Side-chain substitutions in a minibinder against a protein tyrosine phosphatase

The target was a protein tyrosine phosphatase with this sequence: MKNFAVCFVCLGNICRSPTAEAVMRAQIDAAGLHEVIAVDSAGTGDWHVGEAPDARAQQAARRRGYDLSALRARQIAREDFERFDLLLAMDENNLRYLQQLCPAQQRSKVRLLMEFGTDARVREVADPYFGGAAGFEQVLDQCEDACRGLLAHMRGALAHA

The starting minibinder was: GNHSYSSEQKRLLEILIKEKAKKLKKQLKEEIEEGDDEESEKAKIVLKLLDSEEGIRIVIRMI

Backbone model:
């Protein structure tokens, strides 16, 4: 029985958002909440639909024990604003896209992932493509940090429901 | 309906792709100034691709 659902969103759904999904799922499982919290990811673009995550993202995640290999890219749809309680944008462009797609009554569901991180000055999970191997490690560091804060938020929401 | 929703969604994405391409150009120019010779040469190649809509499509599909 799922009482809360969250979806991570980036451009292609092959690097950042599937990494966030896997990290969040692992934290949910470790907290014993997999029957209570659902997690997914999607992209604003459609050109990777059906593709597995980027090999570099998979390699970096695997070194930390996360398996992204079964994930497949999909494009965000209007129905997702009904399905999910939160949609977490990786960057400002992702946020703007979601805000314009989102029905006005549901706009509070759309937020930047890094709002849940420990450093208020950091607003985005940067696109790792031009950061080399370090860029993919940075994505993982940011997702691990922000997902901890997001889990605490969701636990609070579930406790007061 | 569906046609209107899909067309509006595509138009917004096109706008955001062009904005991402502009940000990427700025990032690549910084890489050329601060990177080593090998990194600078890779950045120059991608920068040239971003001068056309076809090249933008190629680069965006990589990331």
């Amino acid at each position: 029985m799922k009482n809360f659902a969250v979806c991570f969103v980036c451009l292609g759904n092959i690097c950042r958002s599937p990494t966030a999904e896997a990290v969040m799922r692992a934290q949910i499982d470790a907290a014993g909440l997999h029957e209570v919290i659902a997690v997914d990811s999607a992209g604003t673009g459609d050109w990777h639909v059906g593709e597995a995550p980027d090999a570099r993202a998979q390699q970096a995640a695997r070194r930390r024990g996360y398996d992204l290999s079964a994930l497949r890219a999909r494009q965000i749809a209007r129905e997702d604003f009904e399905r999910f309680d939160l949609l977490l944008a990786m960057d400002e462009n992702n946020l703007r896209y979601l805000q314009q797609l989102c029905p006005a009554q549901q706009r509070s569901k759309v937020r930047l992932l890094m709002e849940f991180g420990t450093d208020a000055r950091v607003r985005e999970v940067a696109d790792p493509y031009f950061g080399g191997a370090a860029g993919f490690e940075q994505v993982l560091d940011q997702c691990e940090d922000a997902c901890r804060g997001l889990l605490a938020h969701m636990r609070g929401a579930l406790a007061h429901a | 309906g569906n046609h209107s929703y899909s067309s509006e969604q595509k138009r917004l994405l096109e706008i955001l792709i062009k904005e991402k391409a502009k940000k990427l150009k700025k990032q690549l120019k910084e890489e050329i100034e601060e990177g080593d010779d090998e990194e600078s040469e890779k950045a120059k190649i991608v920068l040239k691709l971003l001068d056309s809509e076809e090249g933008i499509r190629i680069v965006i599909r990589m990331i």

All structures and binding outcomes here were predicted by computer rather than measured.

The first mutant was Gln9Arg/Ile63Gln. Gln9, in the binder's first helix, hydrogen-bonded to target Tyr97 and touched Leu101, while Ile63, at the binder's tail, lay against target Tyr129. The pair came out ahead of the start in the prediction and became the reference, the design to build on and compare against. Arg9 hydrogen-bonded to target Gln75 and the Ile76 backbone, and Gln63 additionally reached target Asp127. Either substitution could explain the gain.

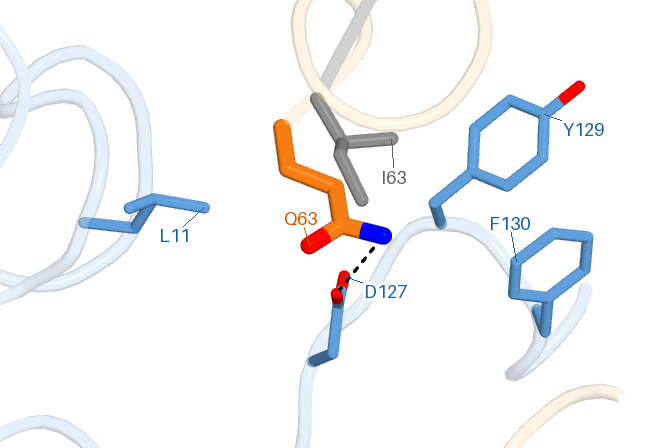
Ile63Gln beside target Leu11, Asp127, Tyr129 and Phe130, with the old side chain gray, the new one orange and target residues blue. Here and below, any dashes link polar atoms that lie close in one sampled model; only those that persist from model to model count as bonds in the text.

Arg61Lys altered the binder's third helix, where arginine rested on target Trp47 and made a backbone hydrogen bond to His48. This mutant came out behind in the prediction and could not be placed reliably. Since lysine kept the charge, arginine's flat guanidinium group may have mattered in this design.

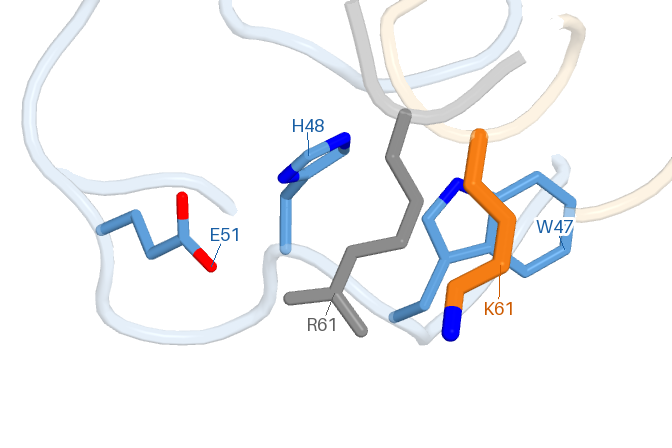
Arg61Lys with target Trp47, His48 and Glu51.

Leu13Gln replaced a first-helix leucine nestled among target Thr44, Trp47 and Tyr97. The prediction put it far behind, with no dependable bound structure. In this setting, the amide may have lost hydrophobic contact without finding polar partners.

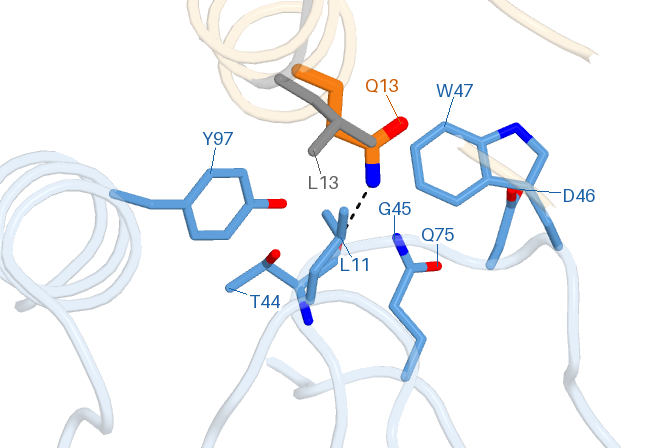
Leu13Gln among target Thr44, Asp46, Trp47, Gln75 and Tyr97.

Arg61His put a ring at the binder position touching target Trp47 and His48. It trailed the reference in the prediction, and its placement was uncertain. Shorter and mostly neutral, histidine perhaps covered the tryptophan less well.

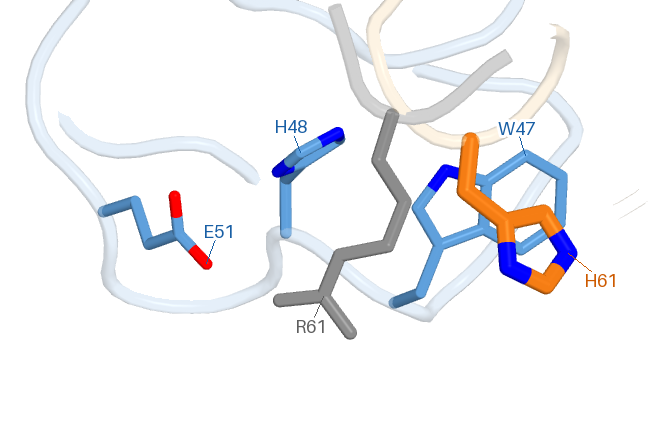
Arg61His with target Trp47, His48 and Glu51.

Leu13Ile reshaped the binder side chain facing target Thr44, Trp47 and Tyr97. It fell far behind in the prediction, leaving no trustworthy contacts to inspect. Hydrophobicity alone seemed insufficient, and branching next to the backbone may have fitted poorly.

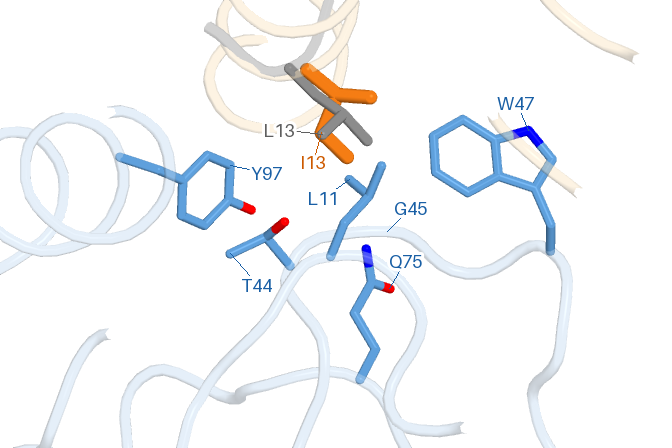
Leu13Ile among target Thr44, Trp47 and Tyr97.

Arg61Val exchanged the binder arginine beside target Trp47 and His48 for a small, branched residue. In the prediction it came out far behind, without a clear binding arrangement. Valine probably lacked the reach to cover the tryptophan, and it is also less suited to helices.

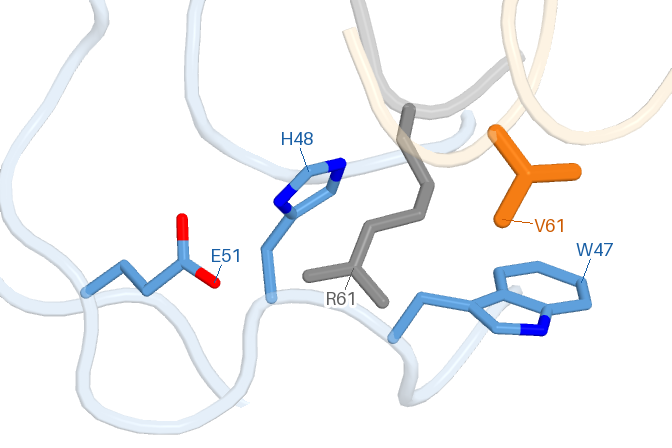
Arg61Val with target Trp47, His48 and Glu51.

Ile60Ala trimmed a third-helix residue that only grazed target Leu11 and Trp47. The mutant landed behind in the prediction, with its position unresolved. Such light contacts did not explain the loss, though isoleucine may have supported the binder's own fold.

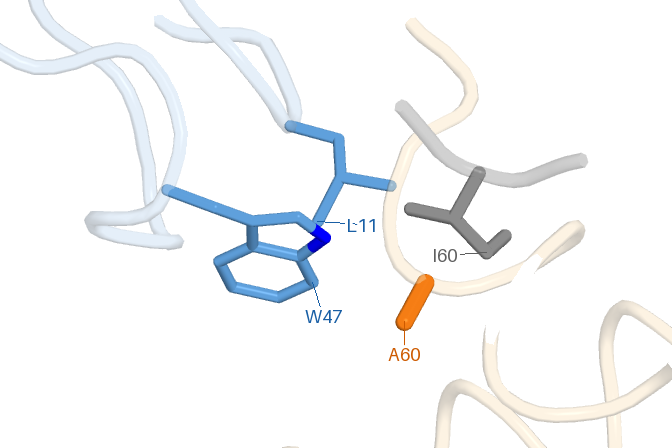
Ile60Ala near target Leu11 and Trp47.

Leu24Arg/Gln27Phe changed the first helix where Leu24 leaned on target Phe130 and binder Gln27 just brushed it. The prediction placed the pair far behind and gave no reliable complex. Putting a charge in place of a hydrophobic contact was a plausible cause, but neither substitution was tested alone.

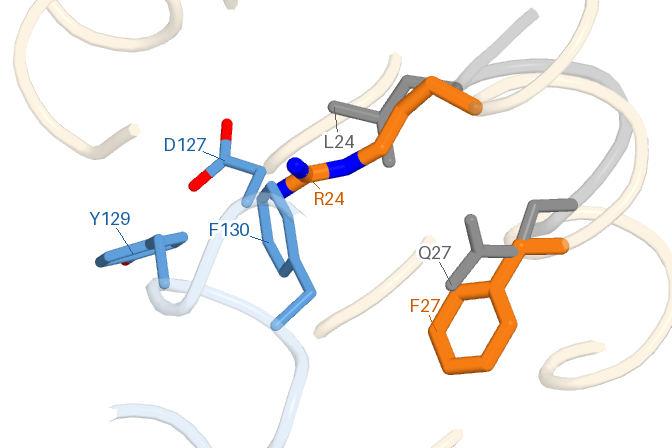
Leu24Arg/Gln27Phe overlaid on the earlier design's pose, with target Asp127, Tyr129 and Phe130.

Leu16Phe enlarged a first-helix residue lying against target Asn93, Arg96 and Tyr97. It came out ahead in the prediction and became the reference. Phe16 kept those contacts and reached target Gln100, suggesting that the broad ring covered this target helix better. Nearby, binder Tyr5 gained a hydrogen bond to the backbone of target Arg78. Binder Arg9 traded its bond to target Gln75 and its packing against Tyr97 for a backbone hydrogen bond to that tyrosine.

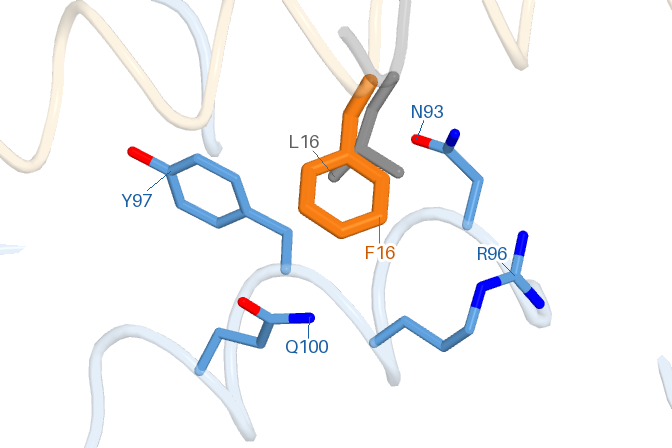
Leu16Phe against target Asn93, Arg96, Tyr97 and Gln100.

Glu19Thr replaced a first-helix glutamate that formed a salt bridge with target Arg96. The mutant dropped far behind in the prediction and had no credible placement. Both the missing charge pair and threonine's weaker helix preference could have contributed.

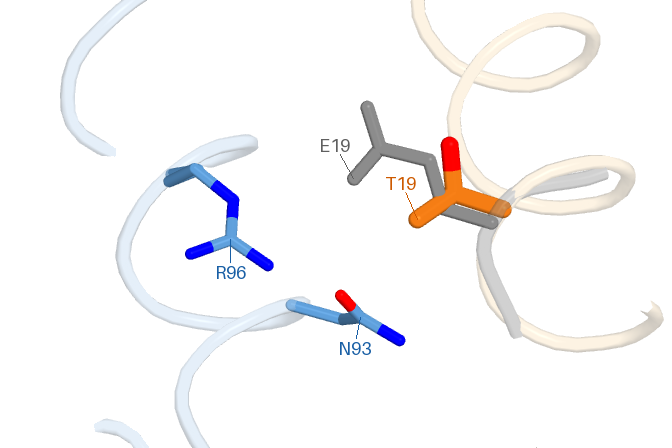
Glu19Thr near target Asn93 and Arg96.

Gln63Phe changed the binder's tail, which by then touched target Asp127, Tyr129 and Phe130. It came out about level in the prediction, so Gln63 stayed. The ring added contact with target Leu11, while binder Lys20 lost a salt bridge to target Asp91, and these effects may have canceled.

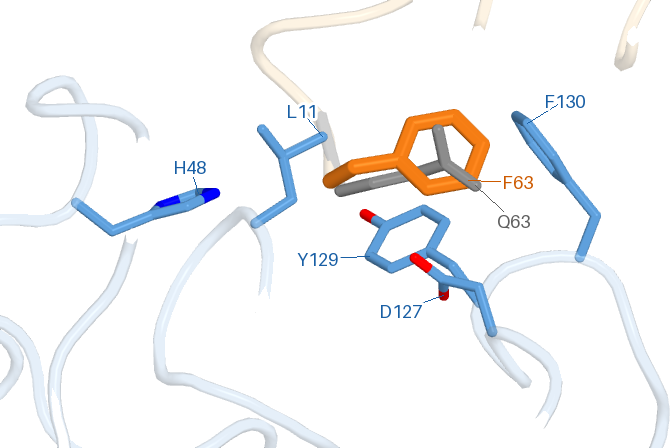
Gln63Phe among target Leu11, Asp127, Tyr129 and Phe130.

Leu12Met altered a first-helix leucine seated against target Tyr97, Gln100 and Leu101. The prediction left it far behind, with its contacts undetermined. Flexible methionine may have filled this patch less snugly than compact leucine.

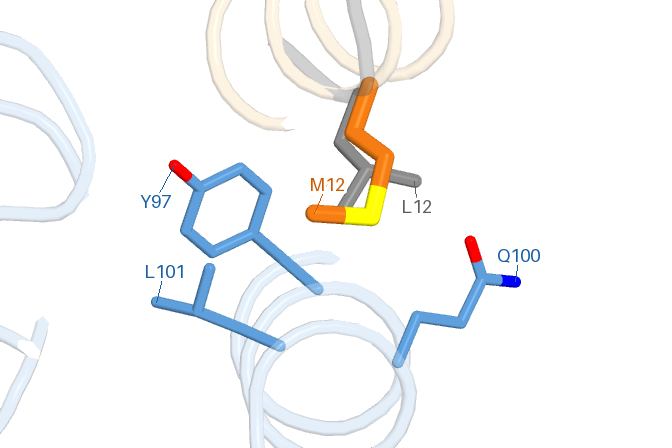
Leu12Met against target Tyr97, Gln100 and Leu101.

Leu12Arg/Gln63Ser replaced that same leucine together with the tail glutamine beside target Asp127, Tyr129 and Phe130. This pair came out far behind in the prediction and yielded no convincing complex. A charge on the largely hydrophobic patch was a likely cost, although the shorter tail residue could have shared the blame.

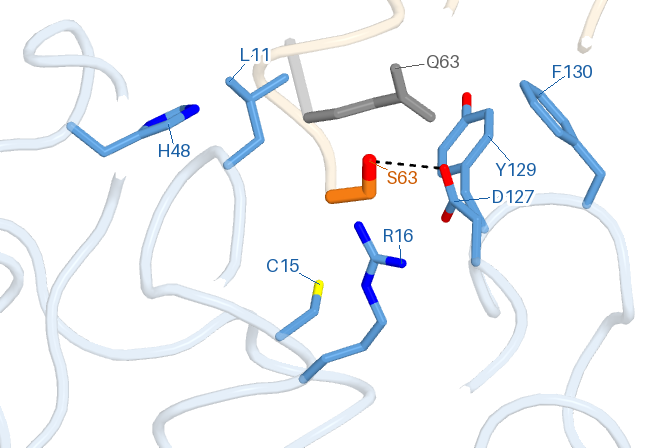
Gln63Ser near target Leu11, Asp127, Tyr129 and Phe130.

Lys20Asn neutralized a first-helix lysine that touched target Leu11 and paired with Asp91, while lying near the target's positively charged Arg16. The mutant moved ahead in the prediction and became the reference. Asn20 kept the Leu11 contact. Binder Glu19 took over from Phe16 in making a backbone hydrogen bond to target Asn93, binder Lys23 reached that same asparagine, and binder Gln27 bonded to the backbone of target Asp127. Relief from charge repulsion, along with these shifts, may have outweighed the lost salt bridge.

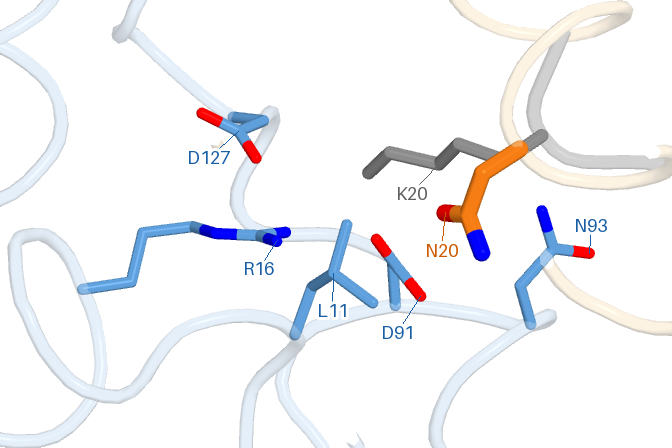
Lys20Asn among target Leu11, Arg16, Asp91, Asn93 and Asp127.

Leu12Ile/Leu13Val changed neighboring binder leucines, the former touching target Tyr97, Gln100 and Leu101, the latter Gly45, Trp47 and Tyr97. The pair finished far behind in the prediction, with no settled binding geometry. Both new side chains branched next to the backbone, which may have disturbed the helix or its fit.

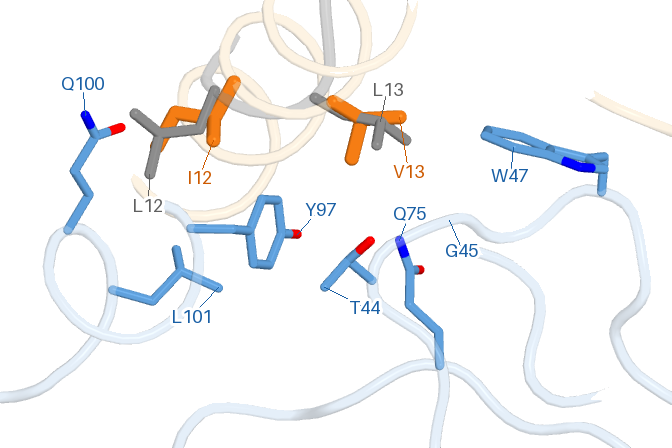
Leu12Ile/Leu13Val with target Gly45, Trp47, Tyr97, Gln100 and Leu101.

Leu13Gln/Arg61Lys changed both sides of the binder's contact with target Trp47. Leu13 also touched target Gly45 and Tyr97, and Arg61 made backbone hydrogen bonds to target Trp47 and His48. The pair came out ahead in the prediction and became the reference. Gln13 stayed against the tryptophan and hydrogen-bonded to target Asp46 and Gln75, while Lys61 preserved arginine's contacts. Binder Asn20 gained a hydrogen bond to target Asn93, and binder Phe16 lost touch with target Gln100. Each substitution had fallen behind alone, before Phe16 and Asn20 were present. Their pairing, the changed background or both may have let the glutamine find polar partners.

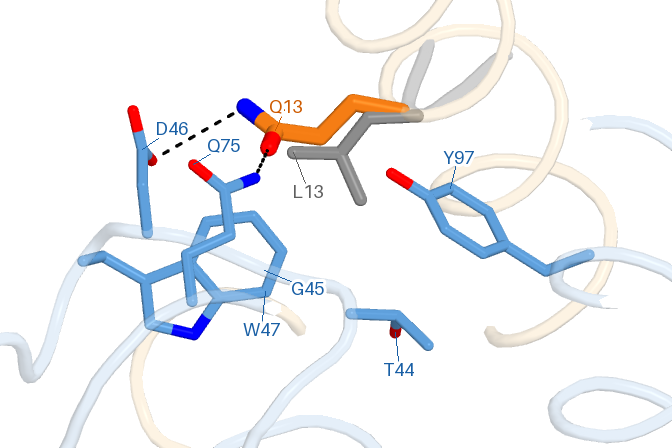
Leu13Gln with target Asp46, Trp47, Gln75 and Tyr97.

That mutant was the best design overall, carrying Gln9Arg/Leu13Gln/Leu16Phe/Lys20Asn/Arg61Lys/Ile63Gln. It came out far ahead of the start in the prediction, with a confidently modeled interface. Its sequence was: GNHSYSSERKRLQEIFIKENAKKLKKQLKEEIEEGDDEESEKAKIVLKLLDSEEGIRIVIKMQ

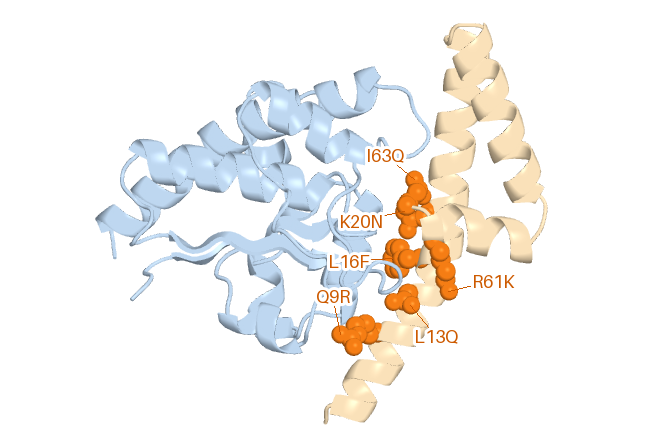
The final complex, with the target pale blue, the binder pale orange and side chains that differ from the start as orange spheres.

Against this target, the predictions favored a binder helix presenting Leu12 and an aromatic Phe16 to the surface around target Tyr97, with binder Tyr5 and Arg9 hydrogen-bonding to the target backbone from Ile76 to Arg78. They favored surrounding target Trp47 with binder Ile17, a long basic residue at 61, and either leucine or a hydrogen-bonded glutamine at 13. Gln13 and Lys61 were favored only together, in the later background. Binder Leu24, Val46, Val59 and Met62 gave target Phe130 hydrophobic cover, while position 63 accepted glutamine or phenylalanine. Neutral asparagine was preferred to lysine at binder position 20, and glutamate to threonine at 19, although the final model no longer showed that glutamate's salt bridge.

The predictions argued against side chains branched next to the backbone at binder positions 13, 19 and 61, against histidine at 61 or alanine at 60, and against every mutant that replaced Leu12 or Leu24. They also suggested retesting a discarded substitution once its neighbors have changed.